Substitutions in a nanobody against a bacterial plasmid stabilization system protein

The target was a bacterial plasmid stabilization system protein.

Target sequence: MYKIEVTKAFQEDIGRLDRKVARLVLDKAEWIAEHPEAARFPLRHMPEDLRGLHKYRAGDYRMFFWIAHERQHMVLYRVLHRSEAYRQLGL

Starting nanobody, numbered sequentially along the chain: EVQLVESGGGLVQAGGSLRLSCAASGSDFDFVLNRWYRQAPGKQRELVASIFSSSSIFYVDSVKGRFTISRDNAENTLYLQMNSLKPEDTAVYYCWDVLAAPEDPNYWGQGTQVTVSS

Structure prediction before any mutation:
């Protein structure tokens, strides 16, 4: 199982979610960390600082993360409502 | 409903140390993503530190290098080790968990008072 790390931005994002949504997001993150090969296709056309970023659906929310296979780490970047994700990240 | 109970506050001279503890009351409850907040008289509550794991820890600049957040999953207890305390650290300190947070953002537990004298 890959080690899950979180950014400051992710901690700010998830702190704004209600408990049920936060639990859903964290359960999905754990599942990906147990099955890291399920994250097959990073987002295309991202800025350099977001290169390799993946998106995963958690209900009406989108979880954004990186997978570092050589370190066996998963880094959670953001969790945004699908409408907010489009507005902030163009996704 | 889970309530978080802070302890370990007190009166200490500047340069001293305190260790705060946070436990969940009632049922079996596992900490997941935790924070310490503080509120000084007449000021807004502010974030002090947060922890998800040993490699996912963040501090506000004013406490970085002096405070250490930690969690003992076997004891199910959150800690804040406060070293090199300053009078400006005087506040009521509150713990927080992402899954124990109430929907009412104005609801907080009793907290634990930290008073640092010069």
């Amino acid at each position: 199982m890959y080690k899950i790390e979180v950014t400051k931005a992710f901690q700010e994002d998830i702190g704004r979610l209600d408990r049920k949504v936060a639990r859903l997001v964290l359960d999905k993150a754990e599942w990906i960390a147990e099955h890291p090969e399920a994250a097959r296709f990073p987002l295309r056309h991202m800025p350099e600082d977001l290169r390799g970023l993946h998106k995963y659906r958690a209900g009406d929310y989108r979880m954004f993360f990186w997978i570092a296979h050589e370190r066996q780490h998963m880094v959670l970047y953001r969790v945004l409502h699908r409408s907010e994700a489009y507005r902030q990240l163009g996704l | 409903e889970v309530q978080l109970v802070e302890s370990g506050g007190g009166l200490v001279q500047a340069g001293g140390s305190l260790r705060l503890s946070c436990a969940a009351s009632g049922s079996d409850f596992d900490f997941v993503l935790n924070r310490w907040y503080r509120q000084a008289p007449g000021k807004q509550r502010e974030l002090v530190a947060s922890i998800f794991s040993s490699s996912s820890i963040f501090y506000v600049d004013s406490v970085k290098g002096r405070f250490t957040i930690s969690r003992d999953n076997a004891e199910n207890t959150l800690y804040l080790q406060m070293n090199s305390l300053k009078p400006e650290d005087t506040a009521v300190y509150y713990c927080w968990d992402v899954l124990a947070a109430p929907e009412d953002p104005n609801y907080w537990g009793q907290g634990t008072q930290v008073t640092v004298s010069s």

All structures and binding effects described here were computed, not measured.

1. The first variant carried leucine in place of Ser56 in CDR2, and isoleucine in place of both Leu99 and Ala101 in CDR3. The starting design had no reliably modelled contacts. According to the prediction, the substitutions made the binder worse at holding the target. The variant could not be placed reliably either, leaving the loss unexplained, and the start remained the working design.

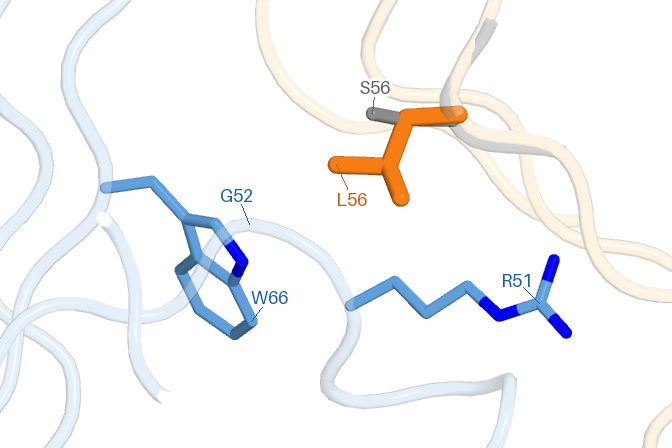
Leucine (new, orange) in place of Ser56 (old, gray, overlaid), with target Arg51, Gly52 and Trp66 (blue). Dashes in these pictures mark polar contacts in a single prediction; a bond that most other predictions lack is treated as absent in the text.

2. CDR2 received isoleucine in place of Ser54 and alanine in place of Ser56; CDR3, lysine in place of Val98 and glycine in place of Ala101. Their earlier contacts were unknown. What this did to computed binding was strengthen it greatly, and the variant became the working design. Ile54 lay against target Ile4, Leu26 and Glu30, and Ala56 grazed target Ile4 and Val6. Lys98 met target Leu17 and Asp18 and made a backbone hydrogen bond to Arg19, while Gly101 had no lasting contact. Covering nonpolar surface probably helped, though no substitution was isolated.

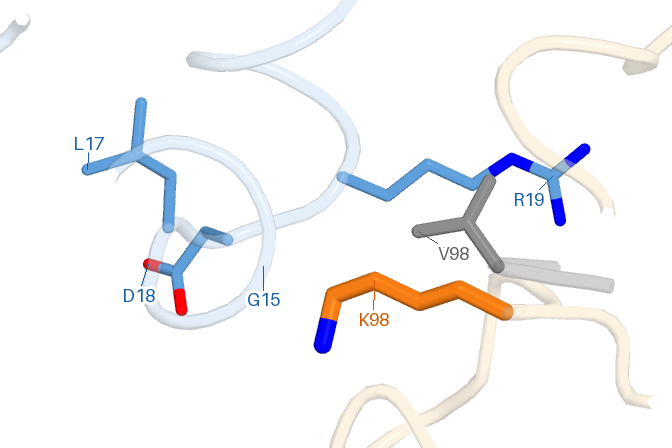
Lysine in place of Val98, with target Leu17, Asp18 and Arg19.

3. This variant had histidine in place of Arg35 (CDR1), methionine in place of Phe52 (CDR2), tryptophan in place of Lys98 and lysine in place of noncontacting Asp104 (CDR3). On the target, Arg35 had hydrogen-bonded to the Gln11 backbone, Phe52 had covered Val6, Gln11, Ile14 and Leu26, and Lys98 had met Leu17 through Arg19. Introduced into the working design, these produced a large predicted loss in binding. No dependable complex emerged, perhaps because methionine lacked the ring's broad face.

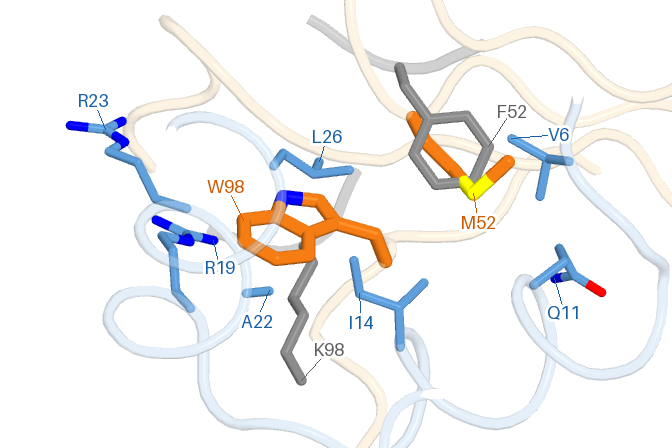
Tryptophan in place of Lys98 and methionine in place of Phe52, with target Ile14, Arg19 and Leu26.

4. Next came aspartate in place of Val32 (CDR1), serine in place of Phe58 (CDR2), glutamate in place of Leu99 and arginine in place of Asp104. Val32 had touched target Arg19, Ala22 and Arg23; Phe58, target Val6 through Lys8 and Gln11; Leu99, target Arg19 marginally. Predicted affinity, with the working design as reference, decreased sharply. The binder's position became uncertain, plausibly because two nonpolar contacts turned polar.

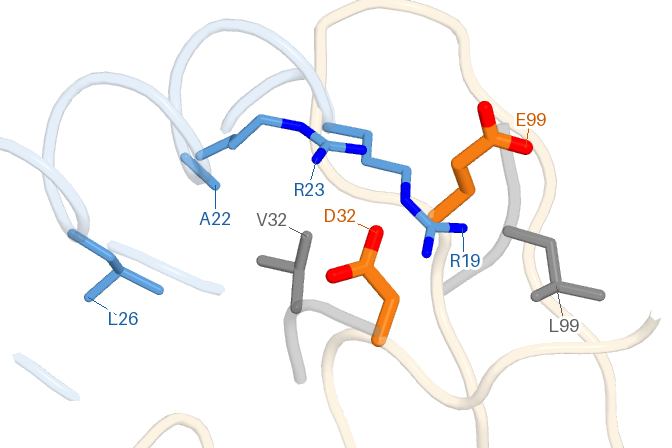
Aspartate in place of Val32 and glutamate in place of Leu99, with target Arg19 and Arg23.

5. Arginine went in place of Asp30, proline in place of Leu33 and glutamine in place of Asp104. In CDR1, Asp30 had formed a salt bridge with target Arg23, and Leu33 had brushed target Ile14. The expected effect was much weaker binding. Contacts were unresolved, but a positive charge facing target Arg19 and Arg23 was probably repelled.

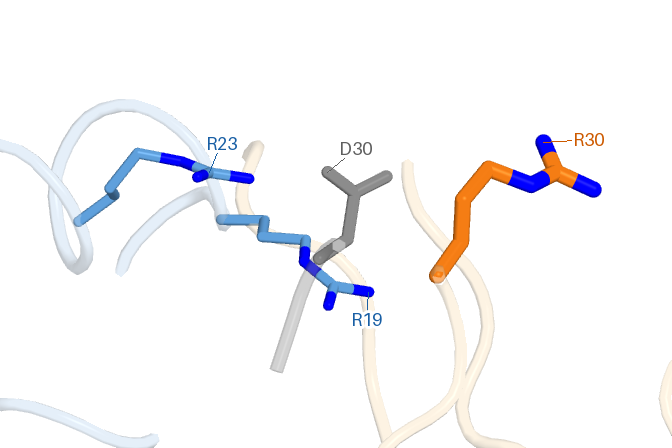
Arginine in place of Asp30, with target Arg19 and Arg23.

6. The binder received leucine in place of Arg35, histidine in place of Ser50 (CDR2) and tyrosine in place of Ala100. The first two positions had hydrogen-bonded to target Gln11; the third had grazed target Arg19. The prediction made this binder far worse at holding the target. It found no clear placement, possibly after losing the bonds to Gln11.

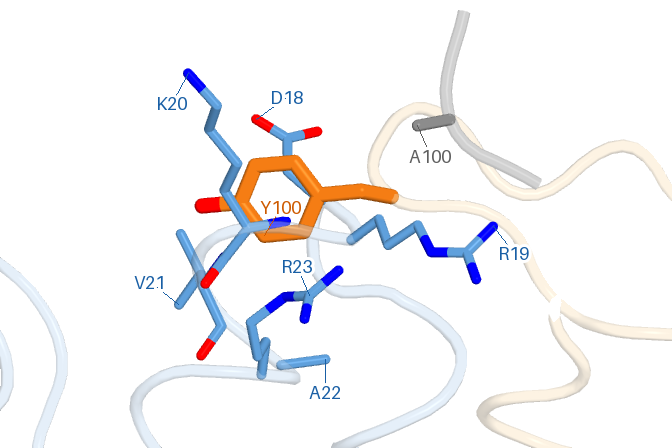
Tyrosine in place of Ala100, with target Asp18 through Arg23.

7. The substitutions were isoleucine in place of Val32, threonine in place of both Arg35 and Ile57, and aspartate in place of Leu99. These had respectively touched the target's Arg19 helix, its Gln11 backbone and, lightly, its Val6 and Arg19. Their effect on modelled binding was to strengthen it, and all were kept. Ile32 met target Arg19 and Ala22, Thr35 hydrogen-bonded to target Gln11, Thr57 grazed target Val6, and Asp99 rested against target Arg19, whose charge probably suited it. Elsewhere, Leu33 and Lys98 engaged target Ile14 and Phe52 reached target Phe10, while Phe58 left target Gln11 and Lys98 left target Asp18.

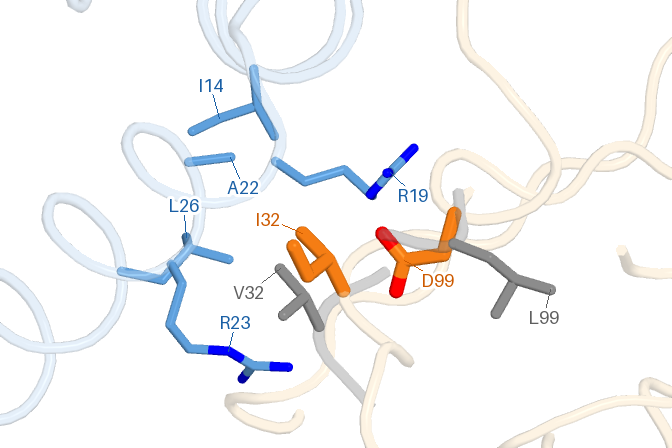
Isoleucine in place of Val32 and aspartate in place of Leu99, with target Arg19 and Ala22.

8. This variant put leucine in place of Ser50, phenylalanine in place of Ile54, methionine in place of Ala56 and arginine in place of Lys98. Ser50 had bonded to target Gln11, Ile54 and Ala56 had covered target Ile4, and Lys98 had hydrogen-bonded to the target backbone at Ile14, Gly15 and Leu17. In the working design, these produced a large computed loss in binding. No arrangement was reliable; the larger side chains may have crowded the interface.

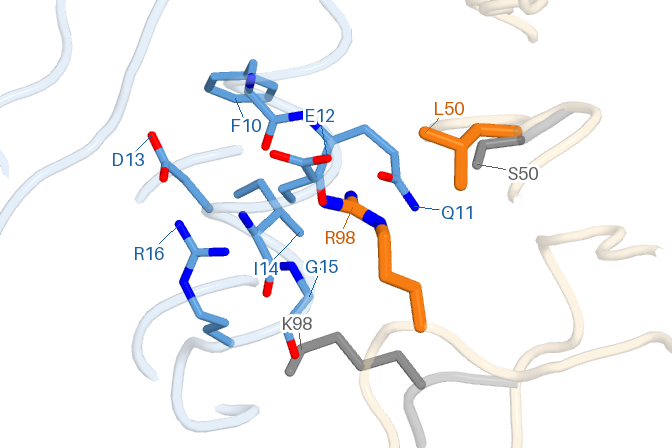
Arginine in place of Lys98 and leucine in place of Ser50, with target Phe10 through Arg16.

9. Asparagine went in place of Ile54, glycine in place of Ser55, phenylalanine in place of Lys98 and aspartate in place of Pro105. Only Ile54, around target Ile4, and Lys98, on the target backbone, had made steady contacts. Modelled affinity fell steeply relative to the working design. The complex was unresolved, probably reflecting lost nonpolar packing and hydrogen bonds.

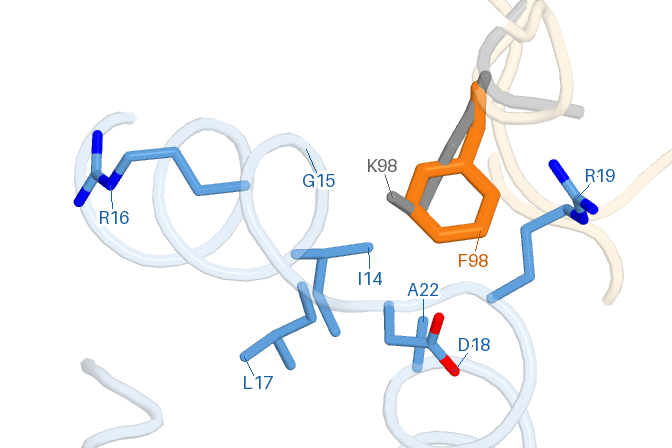
Phenylalanine in place of Lys98, with target Ile14, Gly15 and Leu17.

10. Next were threonine in place of both Ile32 and Ser50, glutamate in place of Thr35 and histidine in place of Phe52. Ile32 had touched target Arg19 and Ala22; the others had surrounded target Gln11. The predicted effect was that binding got much weaker. Placement was uncertain, and histidine was perhaps too polar for target Val6, Phe10, Ile14 and Leu26.

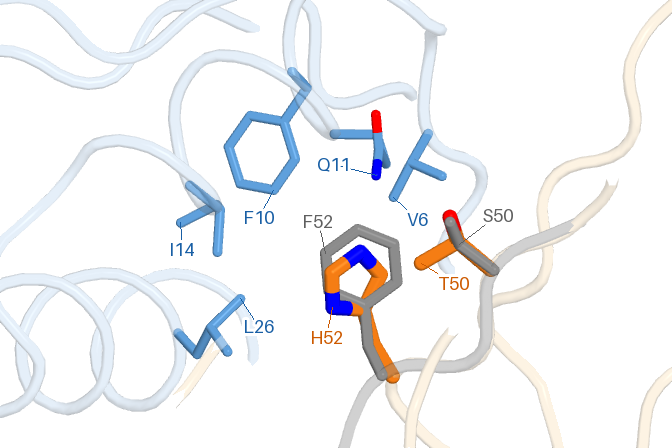
Histidine in place of Phe52 and threonine in place of Ser50, with target Phe10, Gln11 and Ile14.

11. Glycine went in place of both Ser55 and Pro102, and serine in place of Glu103. None had touched the target steadily. According to the prediction, the binder became better at holding the target, and this became the working design. The new residues also made no lasting contact, so contacts did not explain the gain.

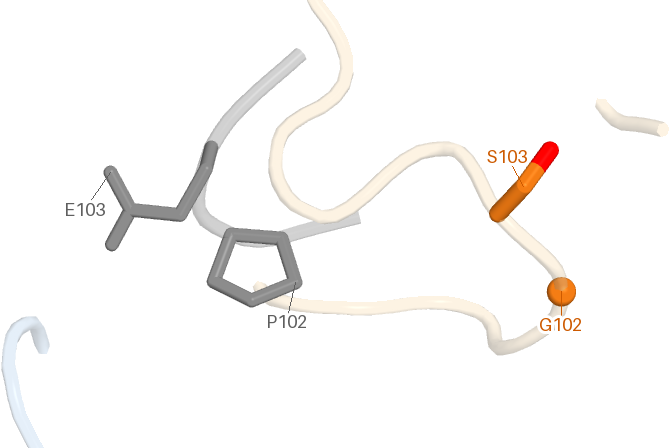
Glycine in place of Pro102 and serine in place of Glu103, with no target residue close enough to draw.

12. This variant had glycine in place of Phe29, Ala100 and Asp104, and aspartate in place of Pro105, all previously without steady contacts. What these did to predicted binding was strengthen it, and they were carried forward. Only Gly100 reached the target, grazing Arg19, but the binder's unchanged Asp28 gained a salt bridge to that arginine. More flexible loops may have allowed this pairing.

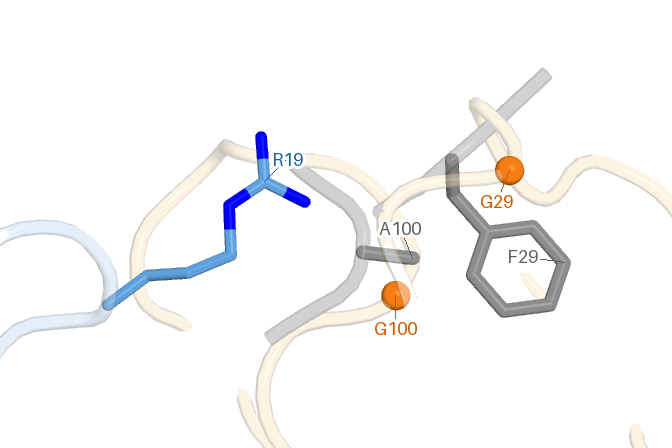
Glycine in place of Ala100 and Phe29, with target Arg19.

13. Leucine went in place of both Ile54 and Lys98, and asparagine in place of Asp99. These had respectively engaged the target's Ile4 patch, its backbone around Gly15, and its Arg19. Introduced into the working design, they produced a large modelled loss in binding. New contacts were indeterminate; leucine's lack of side-chain hydrogen bonds and the lost charge beside target Arg19 were plausible causes.

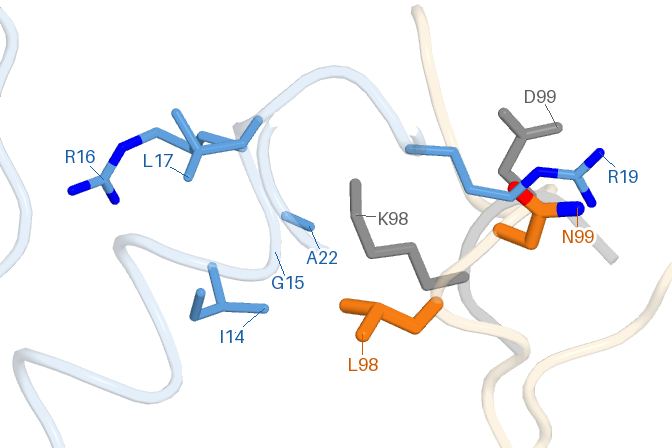
Leucine in place of Lys98 and asparagine in place of Asp99, with target Gly15 and Arg19.

14. The binder received tyrosine in place of both Asp30 and Phe31, arginine in place of Ile32 and valine in place of Phe58. The three CDR1 residues had together held target Arg19 and Arg23; Phe58 had covered target Val6 through Lys8. Against the working design, computed affinity decreased greatly. No trustworthy complex remained, possibly because CDR1 now repelled the arginines and valine covered less surface.

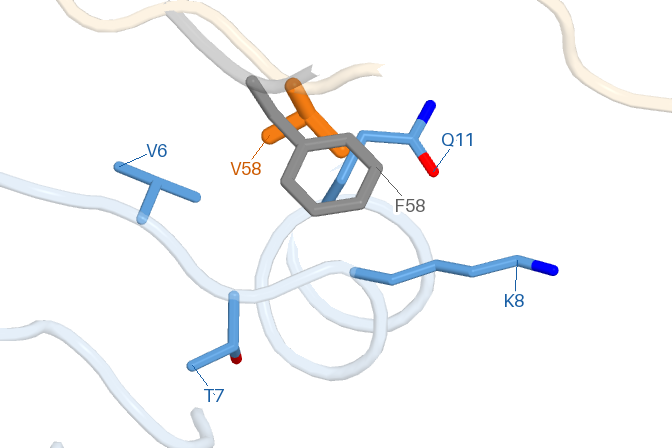
Valine in place of Phe58, with target Val6, Thr7 and Lys8.

15. Tryptophan went in place of both Ile32 and Ser53, tyrosine in place of Ala56 and leucine in place of Phe58. Ile32 had touched target Arg23, Ser53 had hydrogen-bonded to it, and the others had lined the target from Ile4 to Lys8. Binding was expected to get far weaker. The binder had no settled position, perhaps because three bulky rings could not fit.

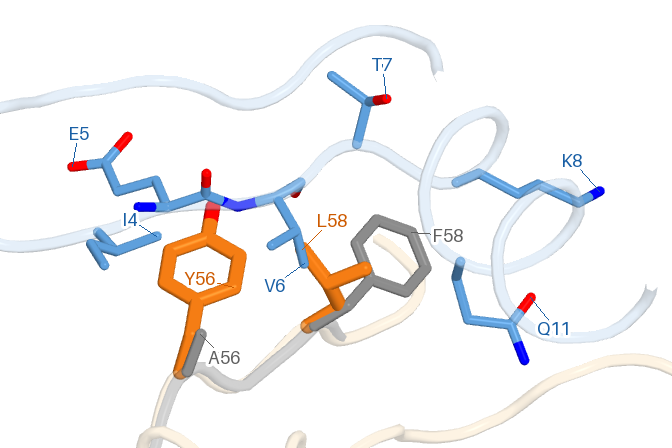
Leucine in place of Phe58 and tyrosine in place of Ala56, with target Ile4 through Lys8.

16. This variant carried glutamine in place of Asp30, histidine in place of Ile54 and leucine in place of Lys98. These had respectively held the target's Arg19 and Arg23, its Ile4 patch and its backbone around Gly15. By the prediction, the binder became far worse at holding the target. Contacts could not be assigned; salt bridges, packing and hydrogen bonds probably all suffered.

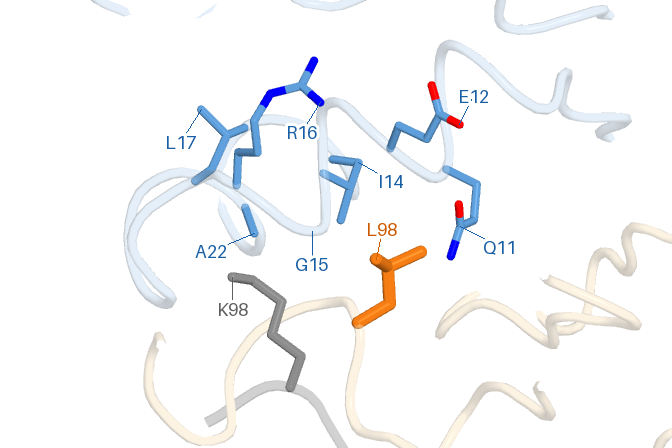
Leucine in place of Lys98, with target Ile14, Gly15 and Leu17.

17. Tyrosine went in place of both Leu33 and Phe58, proline in place of Ala56 and valine in place of Asn106 (CDR3). These had respectively touched target Ile14, Val6 through Lys8, Ile4 and, faintly, Gly15. Their effect on computed binding was to weaken it greatly. Tyr33 hydrogen-bonded to the target's Ile14 backbone, Tyr58 kept its position's contacts, Pro56 added target Val6, and Val106 touched nothing steadily. However, Phe52 lost target Phe10 and Gln11, and Lys98 lost its bond to target Ile14, suggesting that added bulk displaced more useful contacts.

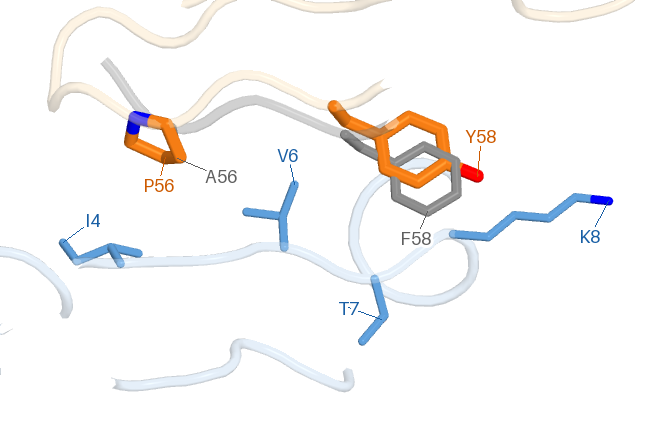
Tyrosine in place of Phe58 and proline in place of Ala56, with target Ile4, Val6 and Lys8.

18. Next came glutamate in place of Ser53, histidine in place of Ile54, glutamine in place of Phe58 and valine in place of Lys98. Their target partners had included Arg23, Ile4, Val6 and Gly15, respectively. In the working design, these produced a large predicted loss in binding. Placement was unreliable; any attraction between glutamate and target Arg23 apparently could not offset lost packing and hydrogen bonds.

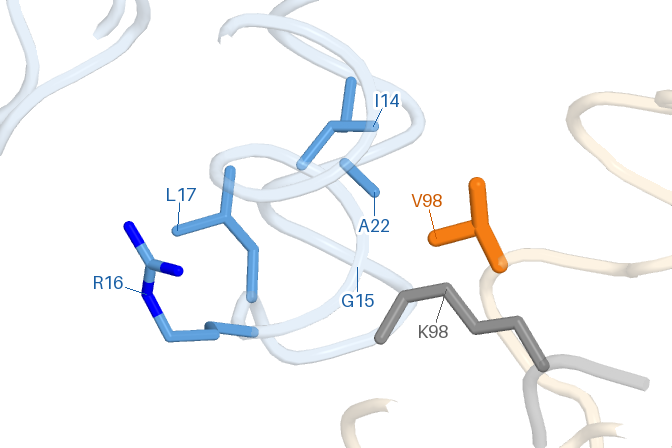
Valine in place of Lys98, with target Ile14, Gly15 and Leu17.

19. The binder received glycine in place of Asp28, proline in place of Ile32, leucine in place of Ala56 and arginine in place of Asn106. Asp28 and Ile32 had engaged target Arg19, Ala56 had touched target Ile4, and Asn106 had skimmed target Gly15. Predicted affinity dropped far below that of the working design. No dependable complex emerged, possibly because a salt bridge was removed and proline distorted CDR1.

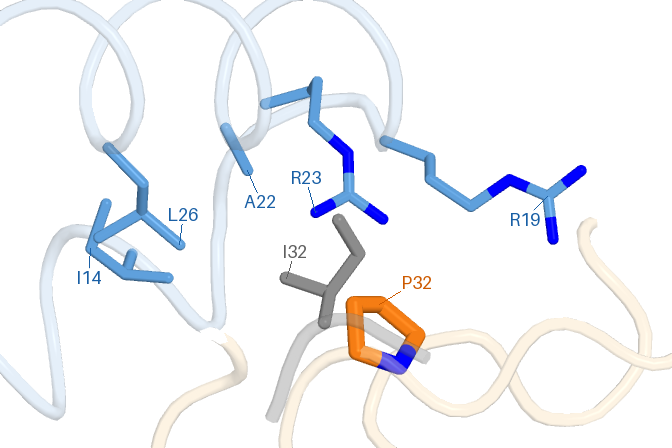
Proline in place of Ile32, with target Arg19, Ala22 and Arg23.

The best design was variant 12, which also carried the substitutions of variants 2, 7 and 11. It had a confidently modelled interface and was predicted to bind far better than the start.

Final sequence: EVQLVESGGGLVQAGGSLRLSCAASGSDGDFILNTWYRQAPGKQRELVASIFSIGATFYVDSVKGRFTISRDNAENTLYLQMNSLKPEDTAVYYCWDKDGGGSGDNYWGQGTQVTVSS

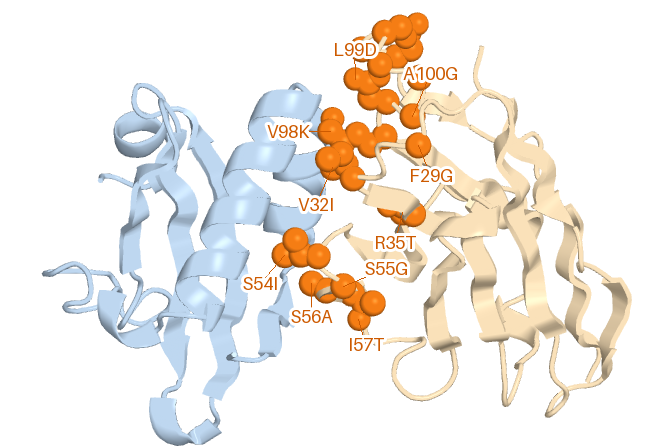
The final complex, with the target pale blue, the binder pale orange and side chains differing from the start as orange spheres.

Because substitutions always came in groups, individual preferences remained inferences. The predictions favored nonpolar CDR2 contacts: Phe52 over target Val6, Phe10, Ile14 and Leu26, Ile54 against target Ile4 and Leu26, and Phe58 along target Val6 through Lys8. They favored lysine at binder position 98, donating hydrogen bonds to the target backbone at Ile14, Gly15 and Leu17. Around target Arg19 and Arg23, they favored the binder's acidic Asp28, Asp30 and Asp99 and aliphatic Ile32. Small hydroxyl side chains suited target Gln11 (binder Thr35 and Ser50) and Arg23 (binder Ser53), and glycines suited the peripheral loop positions. The predictions disfavored variants that replaced Lys98, Phe52, Ile54 or Phe58, removed negative charge beside the target's arginines, or added bulk at binder positions 33, 50, 53 and 56.